A glutamate on a β-strand stood out in the largely helical site that a nanobody addressed on this target, a damage-inducible protein from the PVC group of bacteria.

Target sequence: MVVETSRFGKDLERQLRRGRDPRRFAAVMRLLVARQTLPAALRDHALTGPWSGCRDCHVEPDWILIYEVTPTELILHRTGTHSDLF

Starting nanobody sequence: QVQLVESGGGLVQTGGSLRLSCAASGRTFSIKIVGWFRQAPGKEREFVSSISWSGGITFYANSVKGRFTISRDNAKNTVYLQMNSLKAEDTAVYYCAATSSSVFYPGLPEDYDYWGQGTQVTVSS

Here is the predicted structure of the unmutated complex.
């Protein structure tokens, strides 16, 4: 099941209004929903500290998705530029 | 449950215009994206346009950009597709579709949960 936080929804709208190509995001999402390993180019990695348990991947070099995978859910927490998120 | 009903199809000459409507009913509060797809005889169903239900963000297939405009009227739970400068290749059955996911823009047919019955658009010279 895919869970989208309300903050994630606003984050995504911001990126789309900035002219980001949603097809690149959708392609990453299809891989995540299928529980497939992401290509190395997306620089997918585990986060630590406040985001422990979550992962970071780069839809584009400065377009980050912060997400979490549980046995039953794919949770979308945040998305945006490094500056938007940190 | 969401039900979708298309209307506004018909026969039109090349260069003409039509406006399609997609009326949504049922649990419409769950809709995140509405899309238009079309299918010509012997071809696969293809994406035409989509609009976010809440934010007014729109997408278009390259073949229709500048000619088609998608819009919405949330008071009437209706999405419109204004089709201008119609060409013979626009001839198809047009389907309205809706999904509760916000992440599949512009989307594949598989990304959509609810479908209308379709409305025929025929463009003749």
């Amino acid at each position: 099941m895919v869970v989208e936080t309300s903050r994630f929804g606003k984050d995504l709208e911001r990126q789309l209004r900035r002219g980001r190509d949603p097809r690149r995001f959708a392609a990453v999402m299809r891989l995540l929903v299928a529980r497939q390993t992401l290509p190395a180019a997306l620089r997918d990695h585990a986060l630590t500290g406040p985001w422990s348990g979550c992962r970071d991947c780069h839809v584009e070099p400065d377009w980050i998705l912060i997400y979490e995978v549980t046995p039953t859910e794919l949770i979308l927490h945040r998305t945006g530029t490094h500056s938007d998120l940190f | 449950q969401v039900q979708l009903v298309e209307s506004g199809g018909g026969l039109v000459q090349t260069g003409g215009s039509l406006r399609l409507s997609c009326a949504a009913s049922g649990r419409t509060f769950s809709i995140k994206i509405v899309g238009w797809f079309r299918q010509a005889p012997g071809k696969e169903r293809e994406f035409v346009s989509s609009i976010s239900w809440s934010g007014g963000i729109t997408f278009y297939a390259n073949s229709v950009k500048g000619r088609f405009t998608i819009s919405r009227d949330n008071a009437k739970n209706t999405v419109y597709l204004q089709m201008n400068s119609l060409k013979a290749e626009d001839t198809a059955v047009y389907y309205c579709a809706a999904t509760s996911s916000s992440v599949f823009y512009p989307g594949l047919p598989e990304d959509y949960d609810y479908w209308g019955q379709g409305t025929q658009v025929t463009v003749s010279s």

That glutamate was the target's Glu4, and the neighboring helices presented nonpolar residues such as Leu16, Pro22 and Met29 among charged ones such as Glu13, Arg23 and Arg30. Residues were numbered sequentially along each chain, not by an antibody scheme. Every structure and every statement about binding came from computational prediction, not measurement. Each variant carried one substitution in the nanobody and was compared with the parent sequence, the best design up to that point.

## Variant 1: S52F

S52F replaced a CDR2 serine that had no stable contact with the target. With this substitution, the binder was expected to bind more tightly, and the variant became the parent sequence. Phe52 packed against the target's Glu13 and Leu16, while the binder's Phe59 gave up its contact with Leu16. The ring probably covered helix surface that serine was too short to reach.

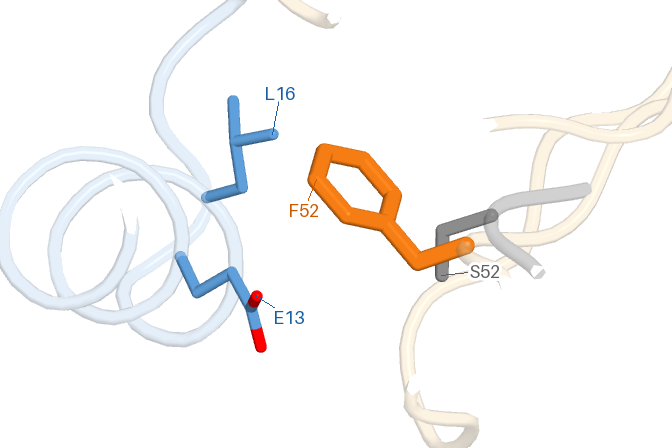
S52F beside the target's Glu13 and Leu16, with the old side chain in gray, the new one in orange and target residues in blue. Dashes in these pictures mark polar contacts in a single prediction; the text goes by what most predictions agree on, which may be fewer bonds.

## Variant 2: Y105F

Y105F removed the hydroxyl from a CDR3 tyrosine that lay against the target's Leu16 and Pro22. The predicted effect on binding was strongly favorable, and the substitution was carried forward. Phe105 kept both contacts, and the binder's Pro106 picked up one with the target's Arg23. The nonpolar patch may have suited the ring while offering the hydroxyl no partner to compensate for lost water.

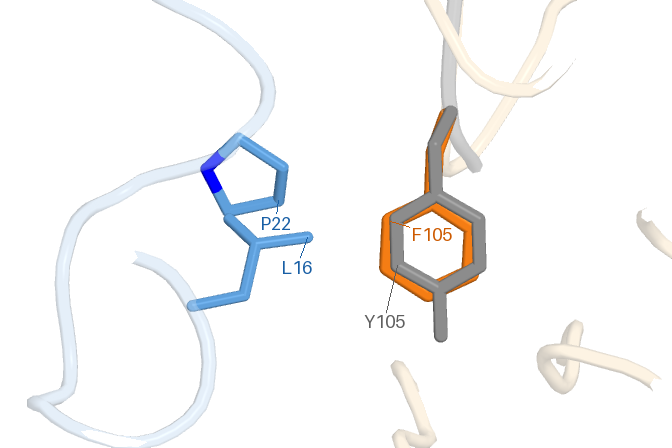
Y105F with the target's Leu16 and Pro22.

## Variant 3: F104G

F104G removed the CDR3 side chain that rested on the target's Met29 and Arg30. Predicted affinity turned out far lower, and the parent sequence was retained. The variant could not be placed reliably on the target, so its contacts were unknown. Glycine presumably left the methionine and the aliphatic stem of the arginine uncovered, and it may also have loosened the loop.

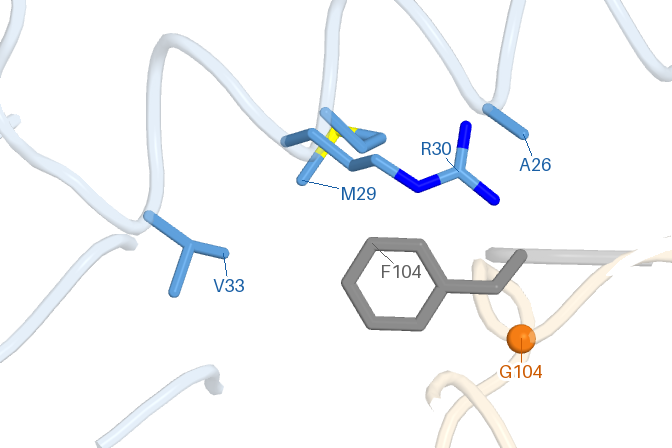
F104G with the target's Ala26, Met29, Arg30 and Val33.

## Variant 4: F59I

F59I put a branched aliphatic residue in place of a CDR2 ring that packed against the target's Pro22 and Arg23. The substitution compromised predicted affinity and was not kept. Ile59 only grazed those two residues, and the binder's Pro106 lost its contact with Pro22. Isoleucine, although hydrophobic, apparently lacked the reach and flat face with which aromatic rings lie against proline and arginine.

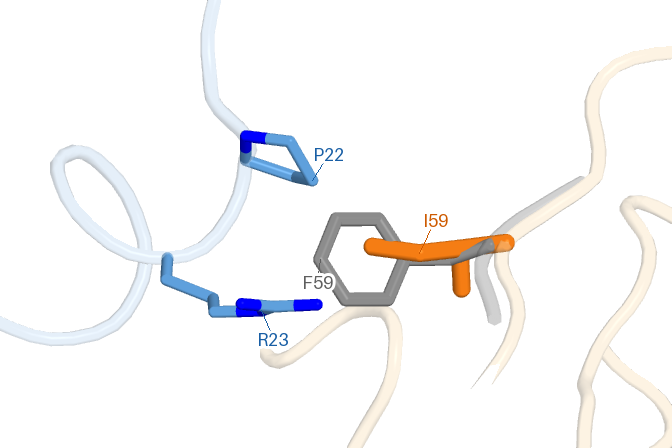
F59I with the target's Pro22 and Arg23.

## Variant 5: F105L

F105L exchanged the ring bridging the target's Leu16 and Pro22 for a smaller nonpolar side chain. With leucine here, the binder was expected to bind much less tightly, so Phe105 stayed. Leu105 reached Pro22 but not Leu16, and the binder's Phe59 lost its contact with the target's Arg23. Spanning the patch seemed to require a ring, which both tyrosine and phenylalanine had supplied.

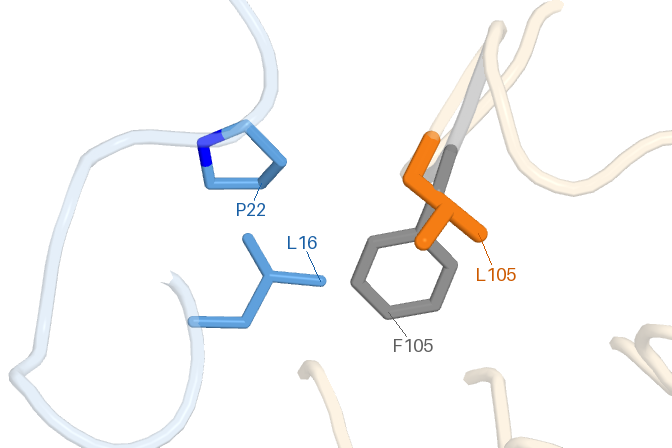
F105L with the target's Leu16 and Pro22.

## Variant 6: S102K

S102K introduced a long, positively charged side chain where a CDR3 serine hydrogen-bonded to the target's Glu4. The computed verdict on binding was strongly unfavorable, and the parent sequence stood. No dependable model of the complex emerged. Although lysine can pair with glutamate, it was probably too long to reproduce the close bond of the serine hydroxyl and may have crowded the interface.

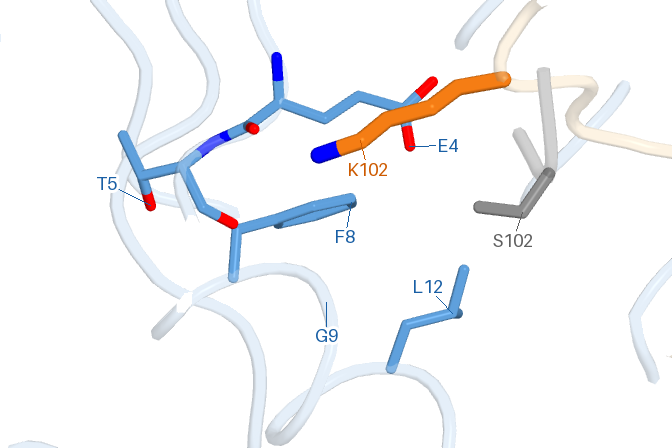
S102K, overlaid on the parent's pose, with the target's Glu4, Thr5, Phe8, Gly9 and Leu12.

## Variant 7: F104E

F104E placed a carboxylate where the binder's ring covered the target's Met29 and Arg30. Modelled affinity came out far lower, and the substitution was discarded. The binding mode was too uncertain to assign contacts. Any attraction to Arg30 apparently failed to make up for the lost ring, which suggested, as glycine had, that this position served mainly for nonpolar packing.

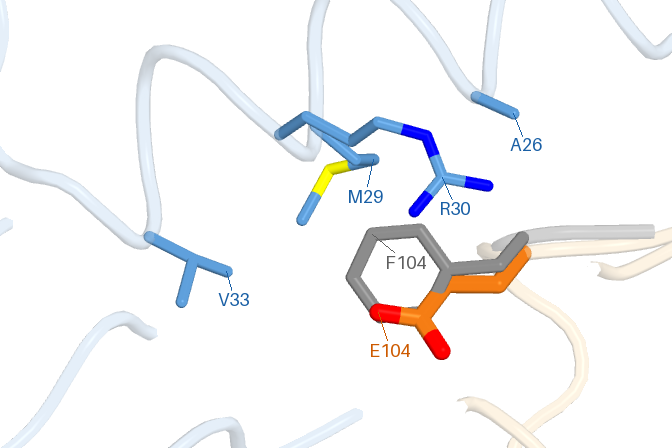
F104E with the target's Ala26, Met29, Arg30 and Val33.

## Variant 8: F52H

F52H substituted a smaller, more polar ring for the one lying on the target's Glu13 and Leu16. The change sharply reduced predicted affinity, and Phe52 was kept. His52 made no lasting contact with the target. The binder also lost the salt bridge from its Lys32 to the target's Glu4, and the packing of its Ile57 on Glu13. Since neither serine nor histidine engaged this surface, size and hydrophobicity together probably explained the advantage of phenylalanine.

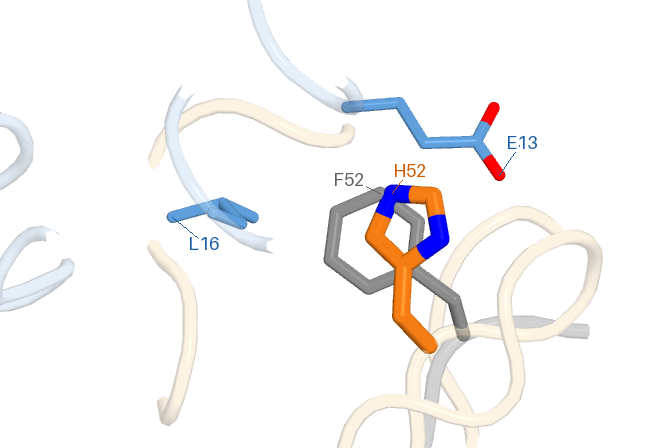
F52H with the target's Glu13 and Leu16.

## Variant 9: S102G

S102G deleted the serine side chain that hydrogen-bonded to the target's Glu4. With glycine here, the binder was expected to bind far less tightly, and the parent sequence was unchanged. Gly102 bonded to Glu4 through its backbone alone. Taken with the lysine variant, this pointed to a need for a short side chain able to donate a hydrogen bond, although added loop flexibility may also have contributed.

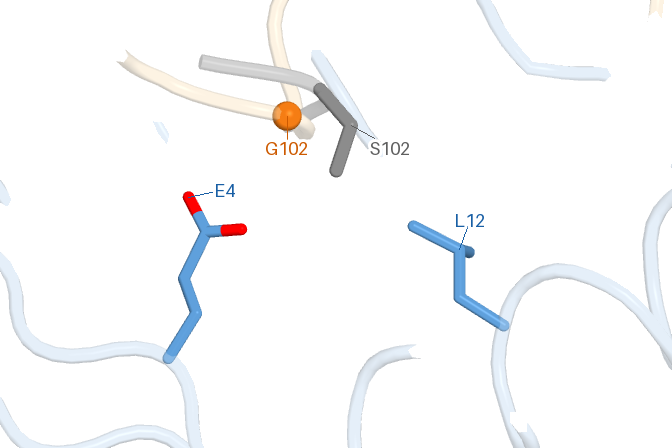
S102G with the target's Glu4 and Leu12.

## Variant 10: D111N

D111N neutralized a CDR3 aspartate that formed a salt bridge with the target's Arg30. The predicted effect was markedly unfavorable, so the aspartate was retained. Asn111 only brushed Arg30. The binder's Phe104 also lost Arg30, and its Phe59 and Pro106 lost the target's Arg23. New contacts from the binder's Val103 to the target's Leu76, and from Phe105 to Arg23, did not compensate. Because asparagine nearly matches aspartate in shape, the missing charge was the likely cause.

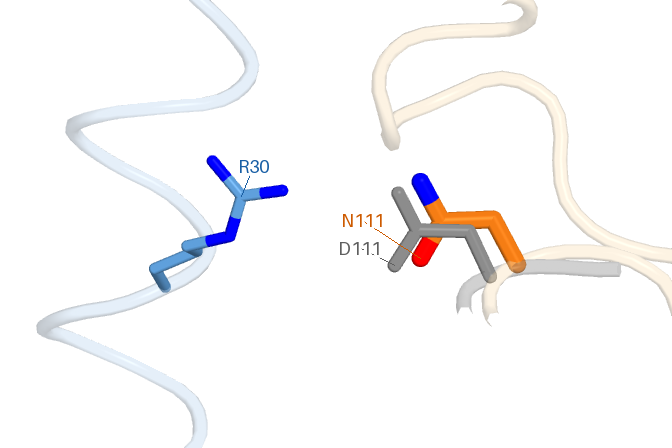
D111N with the target's Arg30.

## Variant 11: V103N

V103N introduced an amide in place of a CDR3 valine nestled among the target's Glu4, Phe8, Phe25 and Met29. Computed affinity turned out much lower, and the variant was set aside. Its position on the target could not be established with confidence. Burying a polar group in this mostly hydrophobic pocket would probably have cost hydrogen bonds to water that the pocket could not replace.

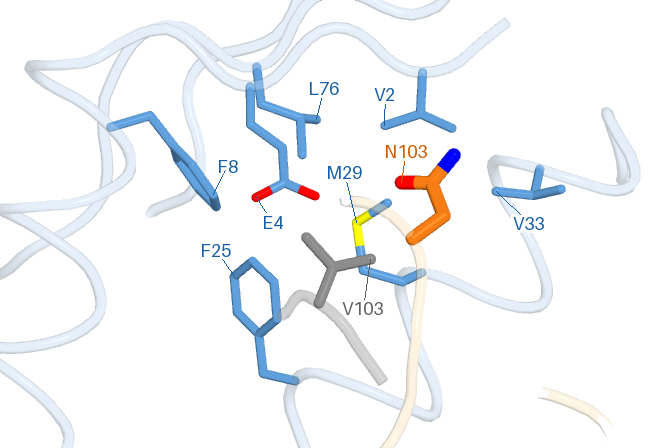
V103N, overlaid on the parent's pose, with the target's Val2, Glu4, Phe8, Phe25, Met29, Val33 and Leu76.

## Variant 12: F59W

F59W enlarged the CDR2 ring that packed against the target's Pro22 and Arg23. The substitution boosted predicted affinity, and this variant became the parent sequence. Trp59 touched the same two residues, so the contacts alone did not explain the gain. The broader indole may have covered them more fully, consistent with the predicted order of isoleucine, phenylalanine and tryptophan from weakest to strongest.

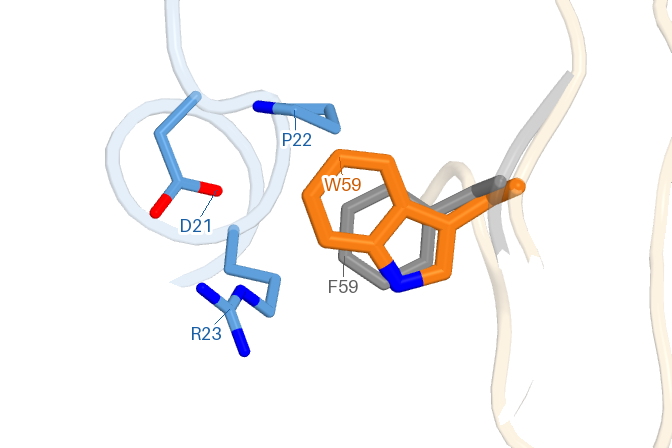
F59W with the target's Asp21, Pro22 and Arg23.

## Variant 13: F104P

F104P put a compact, rigid residue in place of the ring on the target's Met29 and Arg30. With proline here, the binder was expected to bind much more weakly, and the parent sequence was kept. Pro104 lost both contacts and only skimmed the target's Ala26. Nonpolar character without reach was apparently insufficient, and proline may also have distorted the CDR3 backbone.

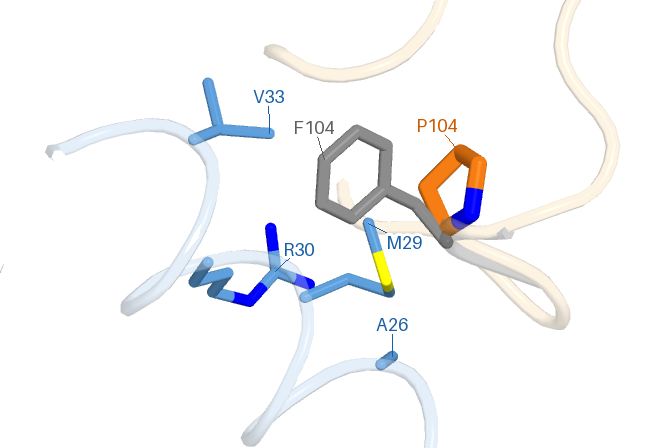
F104P with the target's Ala26, Met29, Arg30 and Val33.

## Variant 14: D111N

D111N again removed the charge paired with the target's Arg30, now in the parent sequence carrying Trp59. The computed verdict was strongly unfavorable, and Asp111 stayed. Asn111 had no persistent target contact. The binder's Trp59, Phe104 and Pro106 lost the target's Arg23, Arg30 and Pro22, respectively, while its Phe105 gained Arg23. The loss of the Phe104 contact in both backgrounds suggested that the salt bridge helped hold Arg30 against that ring.

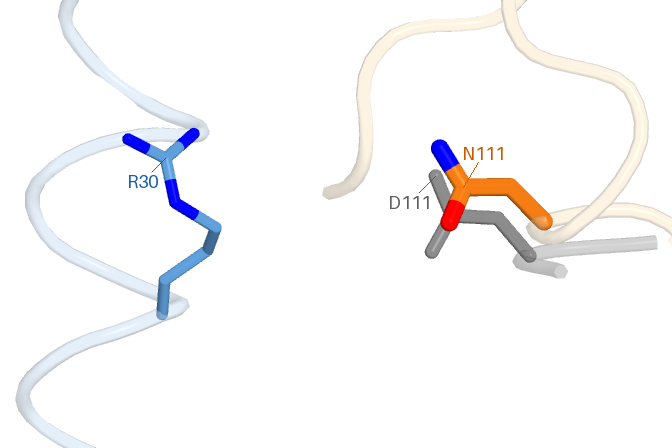
D111N with the target's Arg30.

## Variant 15: F104S

F104S placed a small polar residue where the binder's phenylalanine met the target's Met29 and Arg30. Predicted affinity fell steeply, and the substitution was not adopted. The modelling produced no trustworthy arrangement of the complex. Serine, like glycine, glutamate and proline, lacked a large hydrophobic face, the most plausible common explanation for these results.

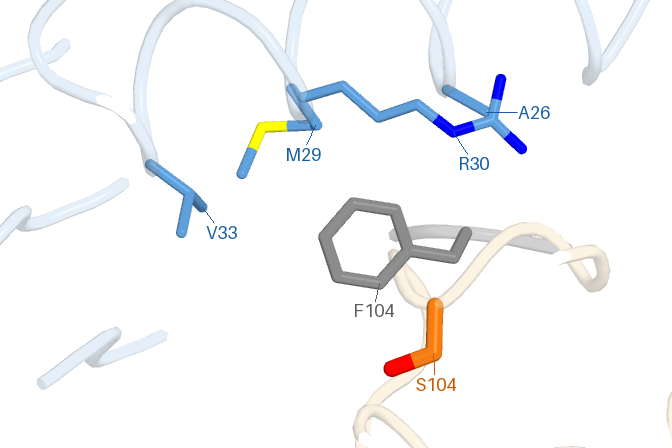
F104S with the target's Ala26, Met29, Arg30 and Val33.

## Variant 16: F105L

F105L was revisited alongside Trp59, again replacing the ring that contacted the target's Leu16 and Pro22. The substitution severely compromised predicted affinity, and the parent sequence was retained. As before, Leu105 touched only Pro22. The larger ring at the binder's position 59 apparently could not make up for the missing contact with Leu16.

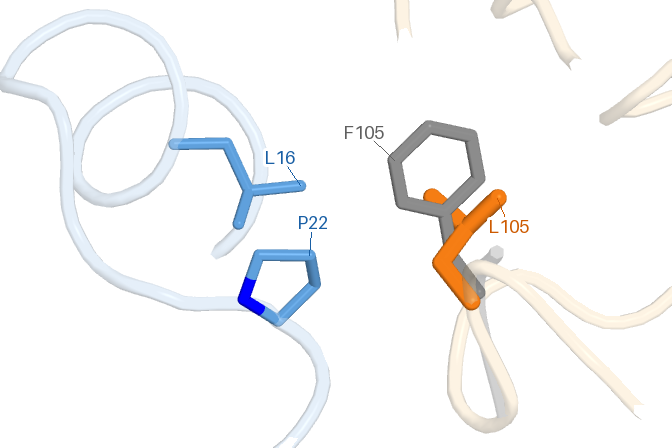
F105L with the target's Leu16 and Pro22.

## Resulting design and preferences of the site

The best design was variant 12, which carried S52F/F59W/Y105F. It had a confidently modelled interface and was predicted to bind far more tightly than the starting nanobody.

Final nanobody sequence: QVQLVESGGGLVQTGGSLRLSCAASGRTFSIKIVGWFRQAPGKEREFVSSIFWSGGITWYANSVKGRFTISRDNAKNTVYLQMNSLKAEDTAVYYCAATSSSVFFPGLPEDYDYWGQGTQVTVSS

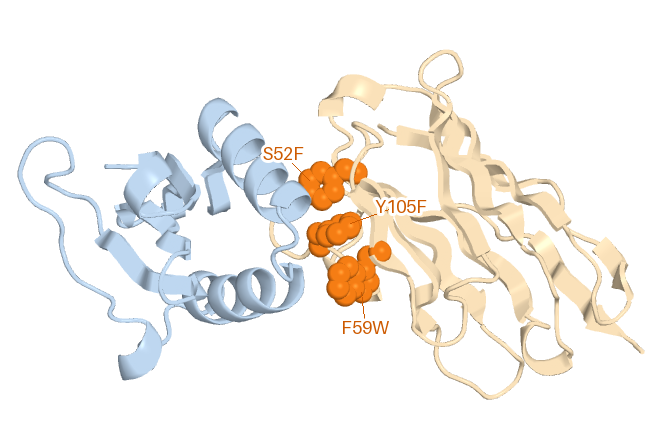
The whole final complex, with the target in pale blue, the binder in pale orange and the side chains that differ from the start as orange spheres.

The predictions favored large aromatic side chains laid across the target's helices. In the binder's CDR2, these were Phe52 on the target's Glu13 and Leu16, and Trp59 on Pro22 and Arg23. In CDR3, they were Phe104 on the target's Met29 and Arg30, and Phe105, preferred over tyrosine, across Leu16 and Pro22. The binder's small, nonpolar Val103 suited the pocket formed by the target's Phe8, Phe25 and Met29.

Polar contacts were favored at two charged target residues. Glu4 called for the short hydroxyl side chain of the binder's Ser102, with further bonds from Ser101 and Lys32, which were not varied. Arg30 called for the negative charge of the binder's Asp111. The changes to avoid, according to the predictions, were replacing any of the rings with a smaller or more polar residue, putting a polar group at position 103, lengthening or removing the side chain at 102, and neutralizing 111. Introducing a charge opposite to that of a nearby target residue was no substitute for a good fit.